The target is HyCI, a hydrogenase 3 maturation endopeptidase from an unclassified Candidatus Omnitrophota organism; the sequence may cover just one domain. The binding site combines strand residues with neighboring loops and helices, and the binder is a 119-residue nanobody.

Target sequence: MKKNIKDKISRIVKKGGVVFMGVGNPLRSDDYAGLYVISKLKGDIFIDAGQMPENYTGRIAKIKPRKVLIVDAVDFKAAPGEIGIFDASQAGEFNFSTHGMSLGLFSSQLKQYGVESVLLVGIQPQSLEIKENTLSAVVKKTADELIEILKGGV

Starting nanobody: QVKLQESGGGLVQPGESLTLSCAVSVRASDIEGSGWYRQAPGKQREMVASIRSSGIKNYLDSVKGRFTVSRDNTKNTVKLQMNSLKPEDTAIYYCNALVDENGVLRFYWGQGTQVTVSS

The predicted pose of the binder on its target:
Amino acid sequence: MKKNIKDKISRIVKKGGVVFMGVGNPLRSDDYAGLYVISKLKGDIFIDAGQMPENYTGRIAKIKPRKVLIVDAVDFKAAPGEIGIFDASQAGEFNFSTHGMSLGLFSSQLKQYGVESVLLVGIQPQSLEIKENTLSAVVKKTADELIEILKGGV
Amino acid sequence: QVKLQESGGGLVQPGESLTLSCAVSVRASDIEGSGWYRQAPGKQREMVASIRSSGIKNYLDSVKGRFTVSRDNTKNTVKLQMNSLKPEDTAIYYCNALVDENGVLRFYWGQGTQVTVSS
Repeated sequence: MKKNIKDKISRIVKKGGVVFMGVGNPLRSDDYAGLYVISKLKGDIFIDAGQMPENYTGRIAKIKPRKVLIVDAVDFKAAPGEIGIFDASQAGEFNFSTHGMSLGLFSSQLKQYGVESVLLVGIQPQSLEIKENTLSAVVKKTADELIEILKGGV
Repeated sequence: QVKLQESGGGLVQPGESLTLSCAVSVRASDIEGSGWYRQAPGKQREMVASIRSSGIKNYLDSVKGRFTVSRDNTKNTVKLQMNSLKPEDTAIYYCNALVDENGVLRFYWGQGTQVTVSS
């Protein structure tokens, strides 16, 4: 993971007021990445949204976070396992975003509830073949590094 | 303000070539990636070619070997050389840039340029 990305996520976590949301499909290899990350974290601020993040708008509105960070597989034409931070309002602008259109609309709804910003933490997939609960080695390595940052090992 | 401007589209015959150019208004050091997308009538926008700041290039399978993406950091331009054009390459071609704004990546798009390959 690039040092500037690691440092930015660590600063966001340290400042607090953040809800983390995992989005993905556990039946499609690396599209499981966001759900895998959230599955390793405990607390009311960690939401396993599956493929339906819009179902959790009410829960987020009650928490009233400053930021929401969505973890998802994103094809931004990087090397497999590379990670980037994106403005979630643009999620529908990726031709190969697994949940991009719904995430863009969801971001707009959250901002109407007073969420300051909605960010997409995207991991470049290696494979999206039909395989249950399986991550490629390179994606799993990045996911495990992200888990350690989110556990507050920073 | 980030601005992208495409040029070089037009009408050509099958087998001919075109070069698209895109001027980008931000510093090269802030550009993480650039590329070309296309949208044919009734179809979704699809990536045609991309080039990362690292120099890594990606191509849509159907254009591989015919199209070449390149970038001139001195002039802040991205080019798409399109050889052996086919009627199925007919589309509006959009330049894009992925810009790093204080650790957050944002996409910016040009207005598009029409490429028409007659049948």

Every structure and outcome here is a computer prediction, and none has been measured. Numbering runs sequentially along each chain rather than by an antibody scheme. Target residues are identified as such; all others are the nanobody's.

At the start, CDR3 lies along the target's I85, F86 and D87, while R52 in CDR2 forms a salt bridge with target E82. Each trial modifies the incumbent, the best design so far.

## Trial 1

Problem: What does E32K/N58L/N102T/F107V do to the starting design?

Solution: The set is predicted to impair binding and is dropped. K32 loses the salt bridge E32 made with target K2, and the smaller V107 touches target F94 but no longer F86. R52's salt bridge also goes. Any of these losses could contribute.

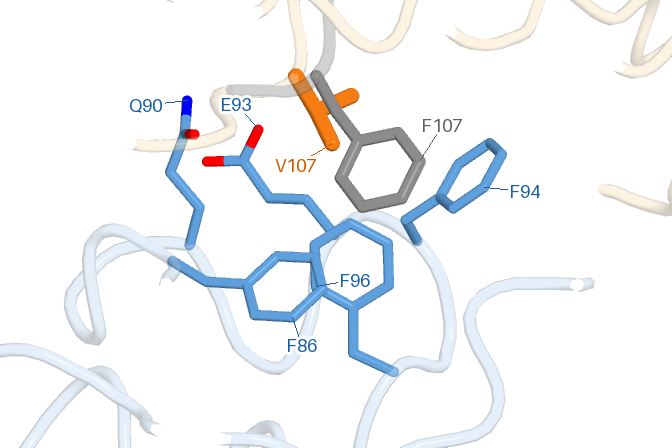
F107V near target F86, Q90 and F94, with the old side chain gray, the new one orange and target residues blue. Each close-up shows one of several predicted models, with close polar atoms joined by dashes; the text follows the consensus of the predictions, so the two can differ.

## Trial 2

Problem: How does L105I, in CDR3, compare?

Solution: Predicted binding is about the same, so the incumbent stays. Isoleucine preserves both the backbone hydrogen bond to target I85 and the contact with target F86, suggesting that either branching pattern fits.

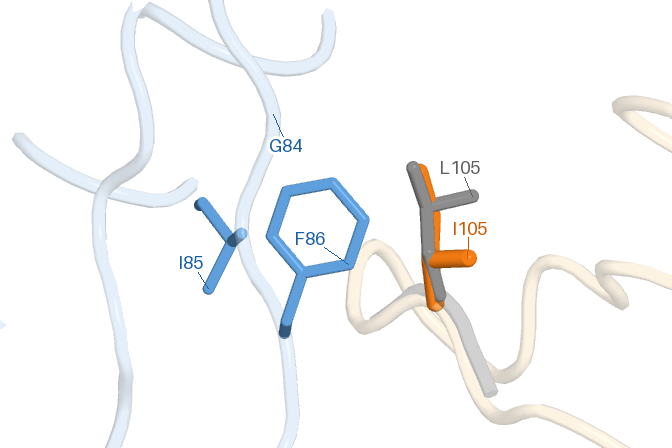
L105I beside target G84, I85 and F86.

## Trial 3

Problem: What follows from S50N/R52Y/G103P?

Solution: This variant is expected to be a weaker binder and is set aside. Y52 rests against target F76 and A78 but cannot form arginine's salt bridge with target E82. Gains elsewhere, including N50 against target K77 and P103 against target K8 and I12, apparently do not compensate.

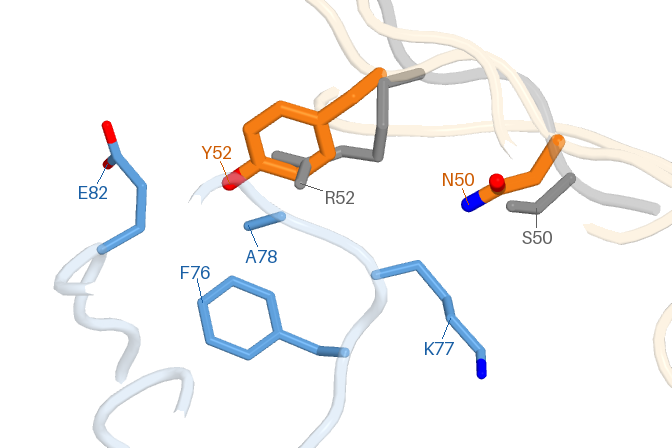
R52Y and S50N near target F76, K77, A78 and E82.

## Trial 4

Problem: What happens with R52W alone?

Solution: It is predicted to impair binding, so arginine stays. Tryptophan lies against target F76 and K77, giving up the E82 salt bridge, while CDR3 loses some hydrophobic contact. Charge pairing seems more valuable here than aromatic surface.

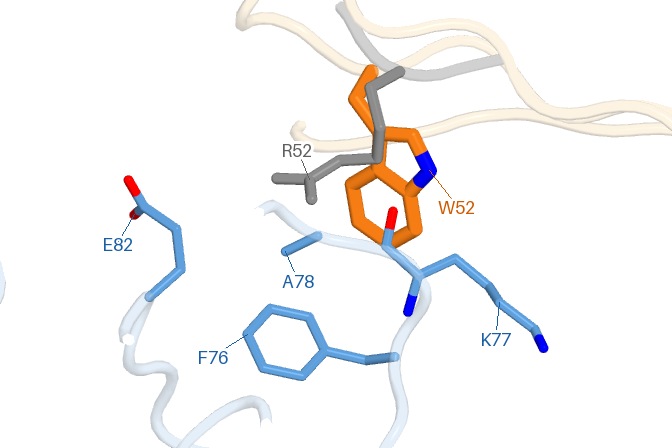
R52W among target F76, K77, A78 and E82.

## Trial 5

Problem: What is the effect of L98Y, in CDR3?

Solution: A weaker binder is expected, and leucine remains. L98 grazes target F76 and F86, whereas tyrosine grazes only F76. Such faint contacts do not readily explain the result.

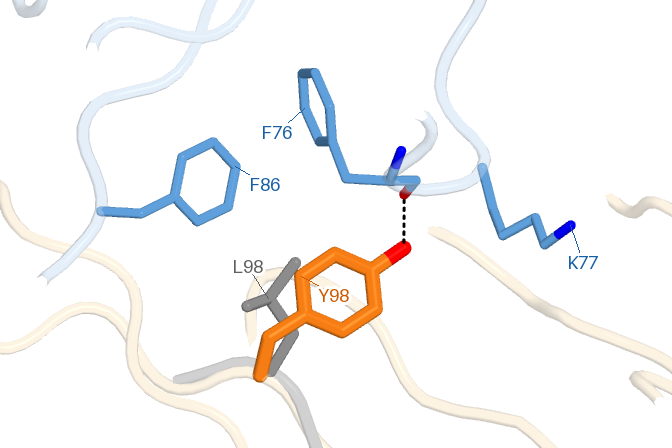
L98Y near target F76, K77 and F86.

## Trial 6

Problem: How does S50N/L105N/F107Y fare?

Solution: Predicted binding is essentially unchanged, and the incumbent holds. N105 stays against target F86 and adds hydrogen bonds to the backbone of target I85 and D87. Y107 exchanges target F86 and F94 for F96, and R52's salt bridge disappears. Gains and losses may cancel.

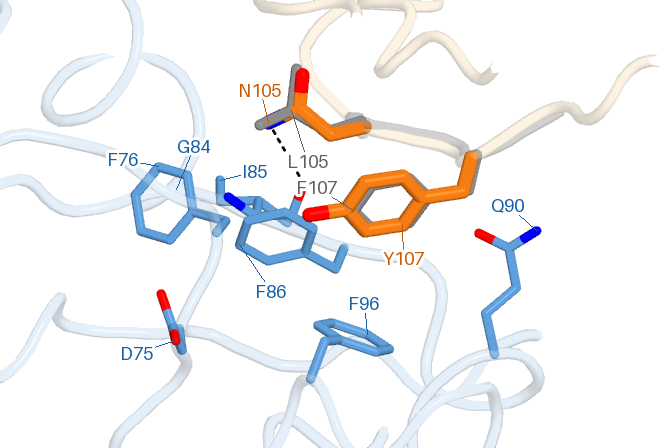
L105N and F107Y near target I85, F86, Q90 and F96.

## Trial 7

Problem: What comes of N58G/D100E/R106E/F107Y?

Solution: The combination is predicted to impair binding severely and is discarded. The complex cannot be modelled reliably, so the new contacts are unknown. Repulsion is a plausible cause, since R106E puts an acid where arginine paired with target D87.

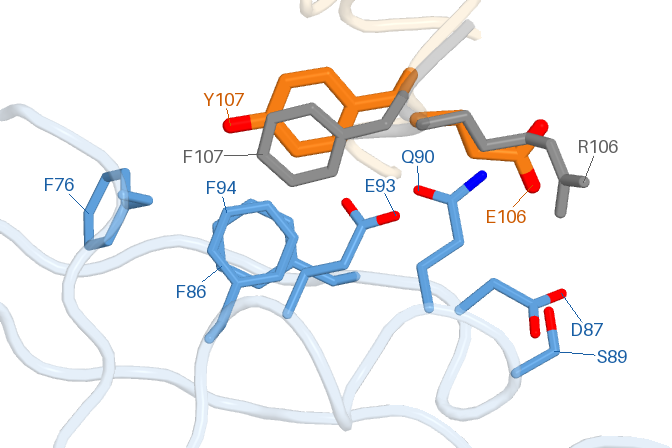
F107Y and R106E with target F86, D87, Q90 and F94.

## Trial 8

Problem: Where does N58S/L98Q/D100E/R106M leave binding?

Solution: The result is expected to be a weaker binder and is not kept. M106 touches target D87 without a charge to pair with it, and R52's salt bridge is lost too. A new hydrogen bond from E100 to target N4 seems insufficient to offset this.

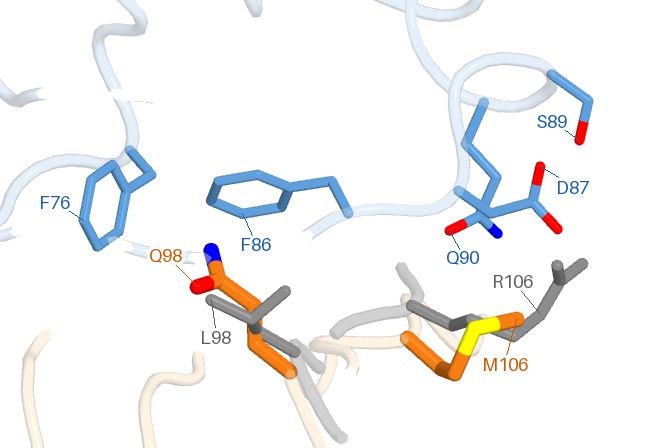
R106M and L98Q near target F76, F86, D87 and Q90.

## Trial 9

Problem: What difference does F107L make?

Solution: Binding is predicted to stay about level, so the incumbent remains. Leucine keeps the backbone hydrogen bond to target Q90 and trades target F86 and F94 for E93, while L98 picks up F94. An aromatic ring appears dispensable here.

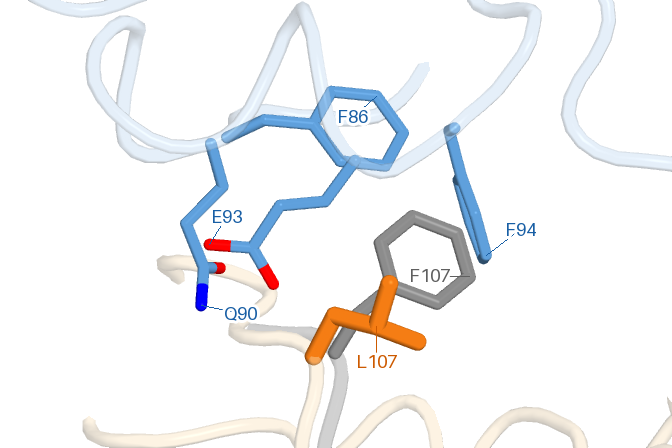
F107L with target F86, Q90, E93 and F94.

## Trial 10

Problem: How does S34L/G103V/F107P perform?

Solution: It is predicted to improve binding and becomes the incumbent. Where glycine only brushed the surface, V103 nestles against target N4, I5 and K8. P107 gives up the backbone hydrogen bond but sits against target Q90, E93 and F94, and R106 now hydrogen-bonds to target Q90. L34 makes no lasting contact, and E32 ends up near the like-charged target E82. Closer CDR3 packing may explain the gain, though no substitution is isolated.

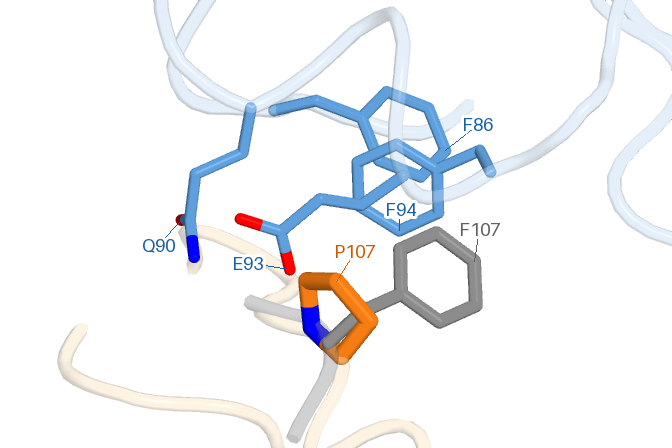
F107P beside target F86, Q90, E93 and F94.

## Trial 11

Problem: What does N58W, in CDR2, change?

Solution: The variant is expected to be a stronger binder and is carried forward. In the incumbent, N58 hydrogen-bonds to the backbone of target K77; tryptophan lies against that residue instead. A broad ring probably suits lysine's long hydrocarbon stem.

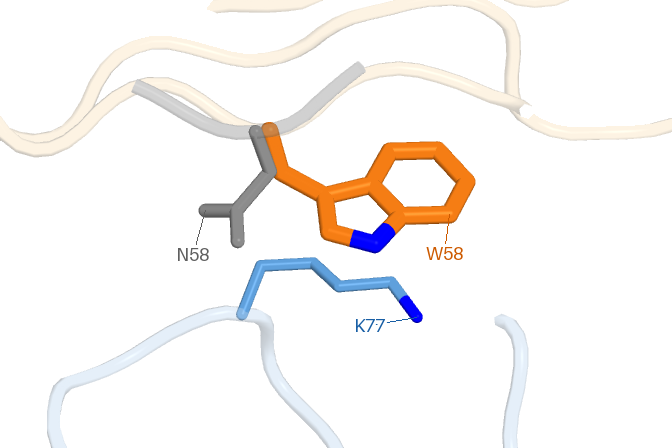
N58W next to target K77.

## Trial 12

Problem: What is the outcome of I56W/D100G/V103I?

Solution: These substitutions are predicted to impair binding greatly and are rejected. W56 extends from target A79 to A78 and P80, I103 keeps valine's partners, and G100 loses only a glancing contact with target N4. The contacts do not account for so large a decline.

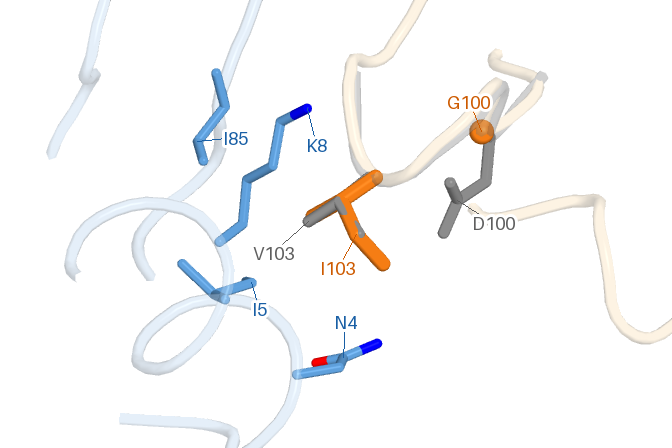
V103I and D100G near target N4, I5 and K8.

## Trial 13

Problem: How does E32V/S53D/W58Y/V104I compare with the incumbent?

Solution: A stronger binder is expected, and all four substitutions are adopted. V32 removes the acid near target E82, possibly relieving repulsion. Y58 keeps a ring against target K77, I104 holds target F86 but leaves I85, and D53 has no stable partner. Their individual contributions cannot be separated.

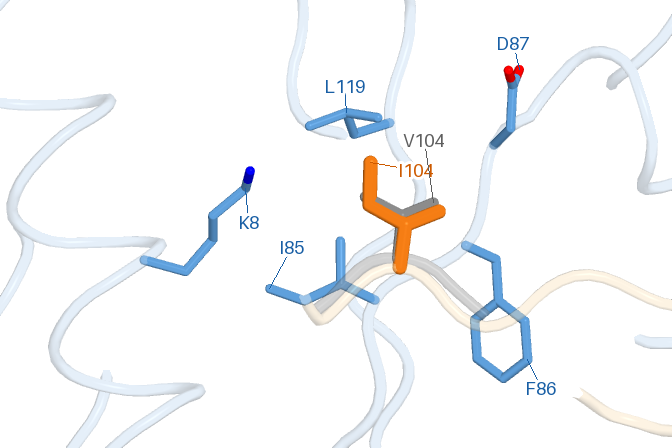
V104I near target I85, F86, D87 and L119.

## Trial 14

Problem: What results from L98K/D100L/N102H/V103A?

Solution: The design is expected to be a much weaker binder and is dropped. The shorter A103 retains target K8 but loses N4 and I5, and K98 shifts from target F86 to F94. R52 also loses its hydrogen bond to target F76's backbone and nears the positive target K2. Both loops seem to fit less well.

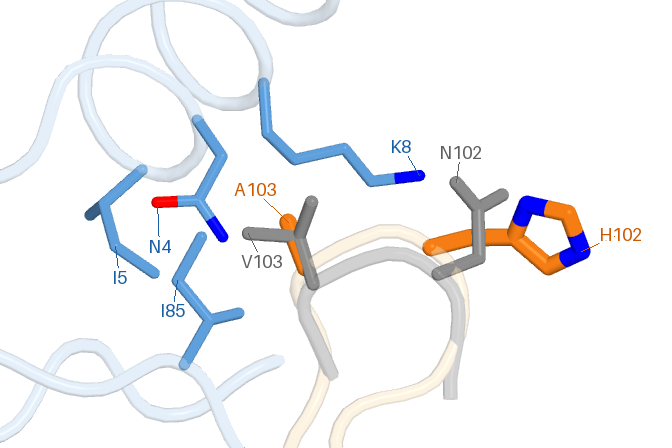
V103A and N102H near target N4, I5 and K8.

## Trial 15

Problem: What does N96G/L98I/L105D do?

Solution: It is predicted to impair binding sharply, and the incumbent stands. No dependable bound arrangement emerges. L105 had rested against target F76 and F86, where burying a charged aspartate would probably be costly, although the other substitutions may share responsibility.

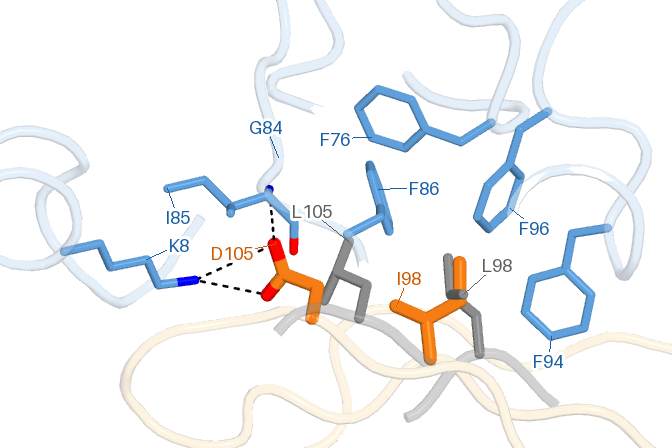
L105D and L98I with target F76, I85, F86 and F94.

## Trial 16

Problem: What effect does S50N/N102T/P107A have?

Solution: The set is predicted to impair binding and is not retained. A107 restores the backbone hydrogen bond to target Q90 but has less packing, keeping only target F94, and R106 loses its own hydrogen bond to target Q90. Positions 50 and 102 remain peripheral, which points tentatively to the loss of proline.

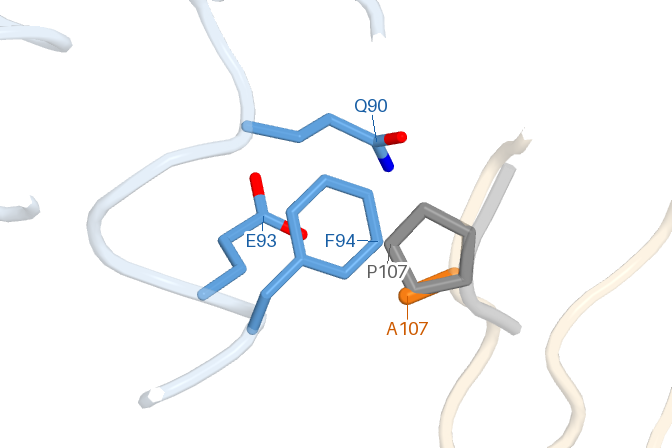
P107A beside target Q90, E93 and F94.

## Trial 17

Problem: How does R52I/N102E/V103L/R106Y turn out?

Solution: A far weaker binder is expected, so the incumbent stays. Replacing the arginines removes the salt bridges to target E82 and D87, a likely cause. L103 also loses target I5, while E102 gains a backbone hydrogen bond to target K8.

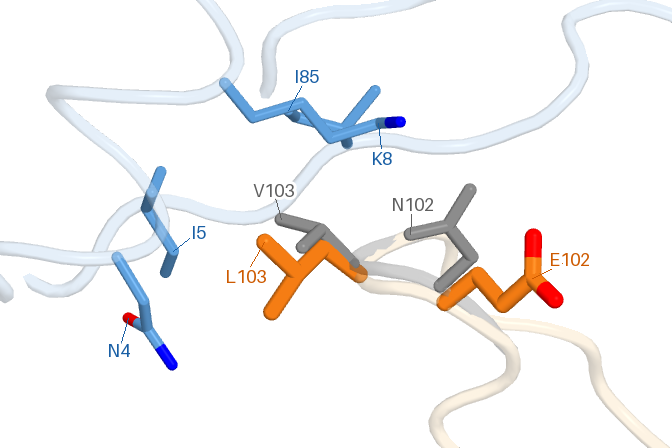
V103L and N102E near target N4, I5 and K8.

## The overall best design

The best design comes from trial 13 and carries E32V/S34L/S53D/N58Y/G103V/V104I/F107P. It is expected to be a much stronger binder than the start, and its interface is modelled with confidence.

Final nanobody: QVKLQESGGGLVQPGESLTLSCAVSVRASDIVGLGWYRQAPGKQREMVASIRDSGIKYYLDSVKGRFTVSRDNTKNTVKLQMNSLKPEDTAIYYCNALVDENVILRPYWGQGTQVTVSS

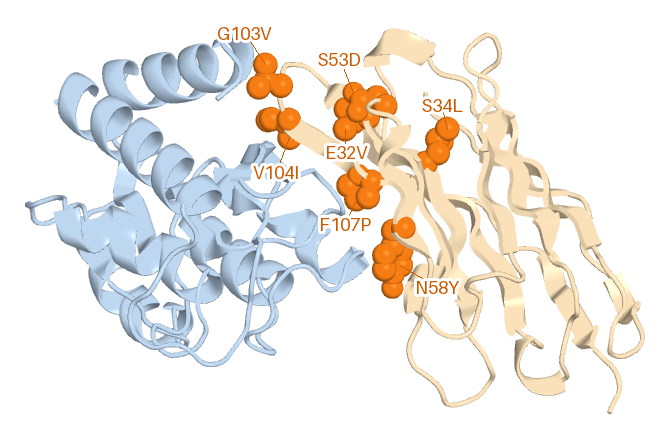
The final complex, with the target pale blue, the binder pale orange and side chains that differ from the start as orange spheres.

## What this target wants

The predictions favor arginines at 52 and 106, paired with target E82 and D87, on either side of a hydrophobic center. There, L98, I104 and L105 cover target F86, and the backbone of 105 bonds to target I85. Around this center they favor an aromatic ring at 58 against target K77 and, on evidence from combined substitutions, valine at 103 against target N4, I5 and K8 and proline at 107 against target Q90, E93 and F94.

They argue against replacing either arginine or putting tyrosine at 98 and, less certainly, against acids at 32, 105 or 106. Extra contacts alone are a poor guide, since some variants gain them and are still predicted to bind more weakly.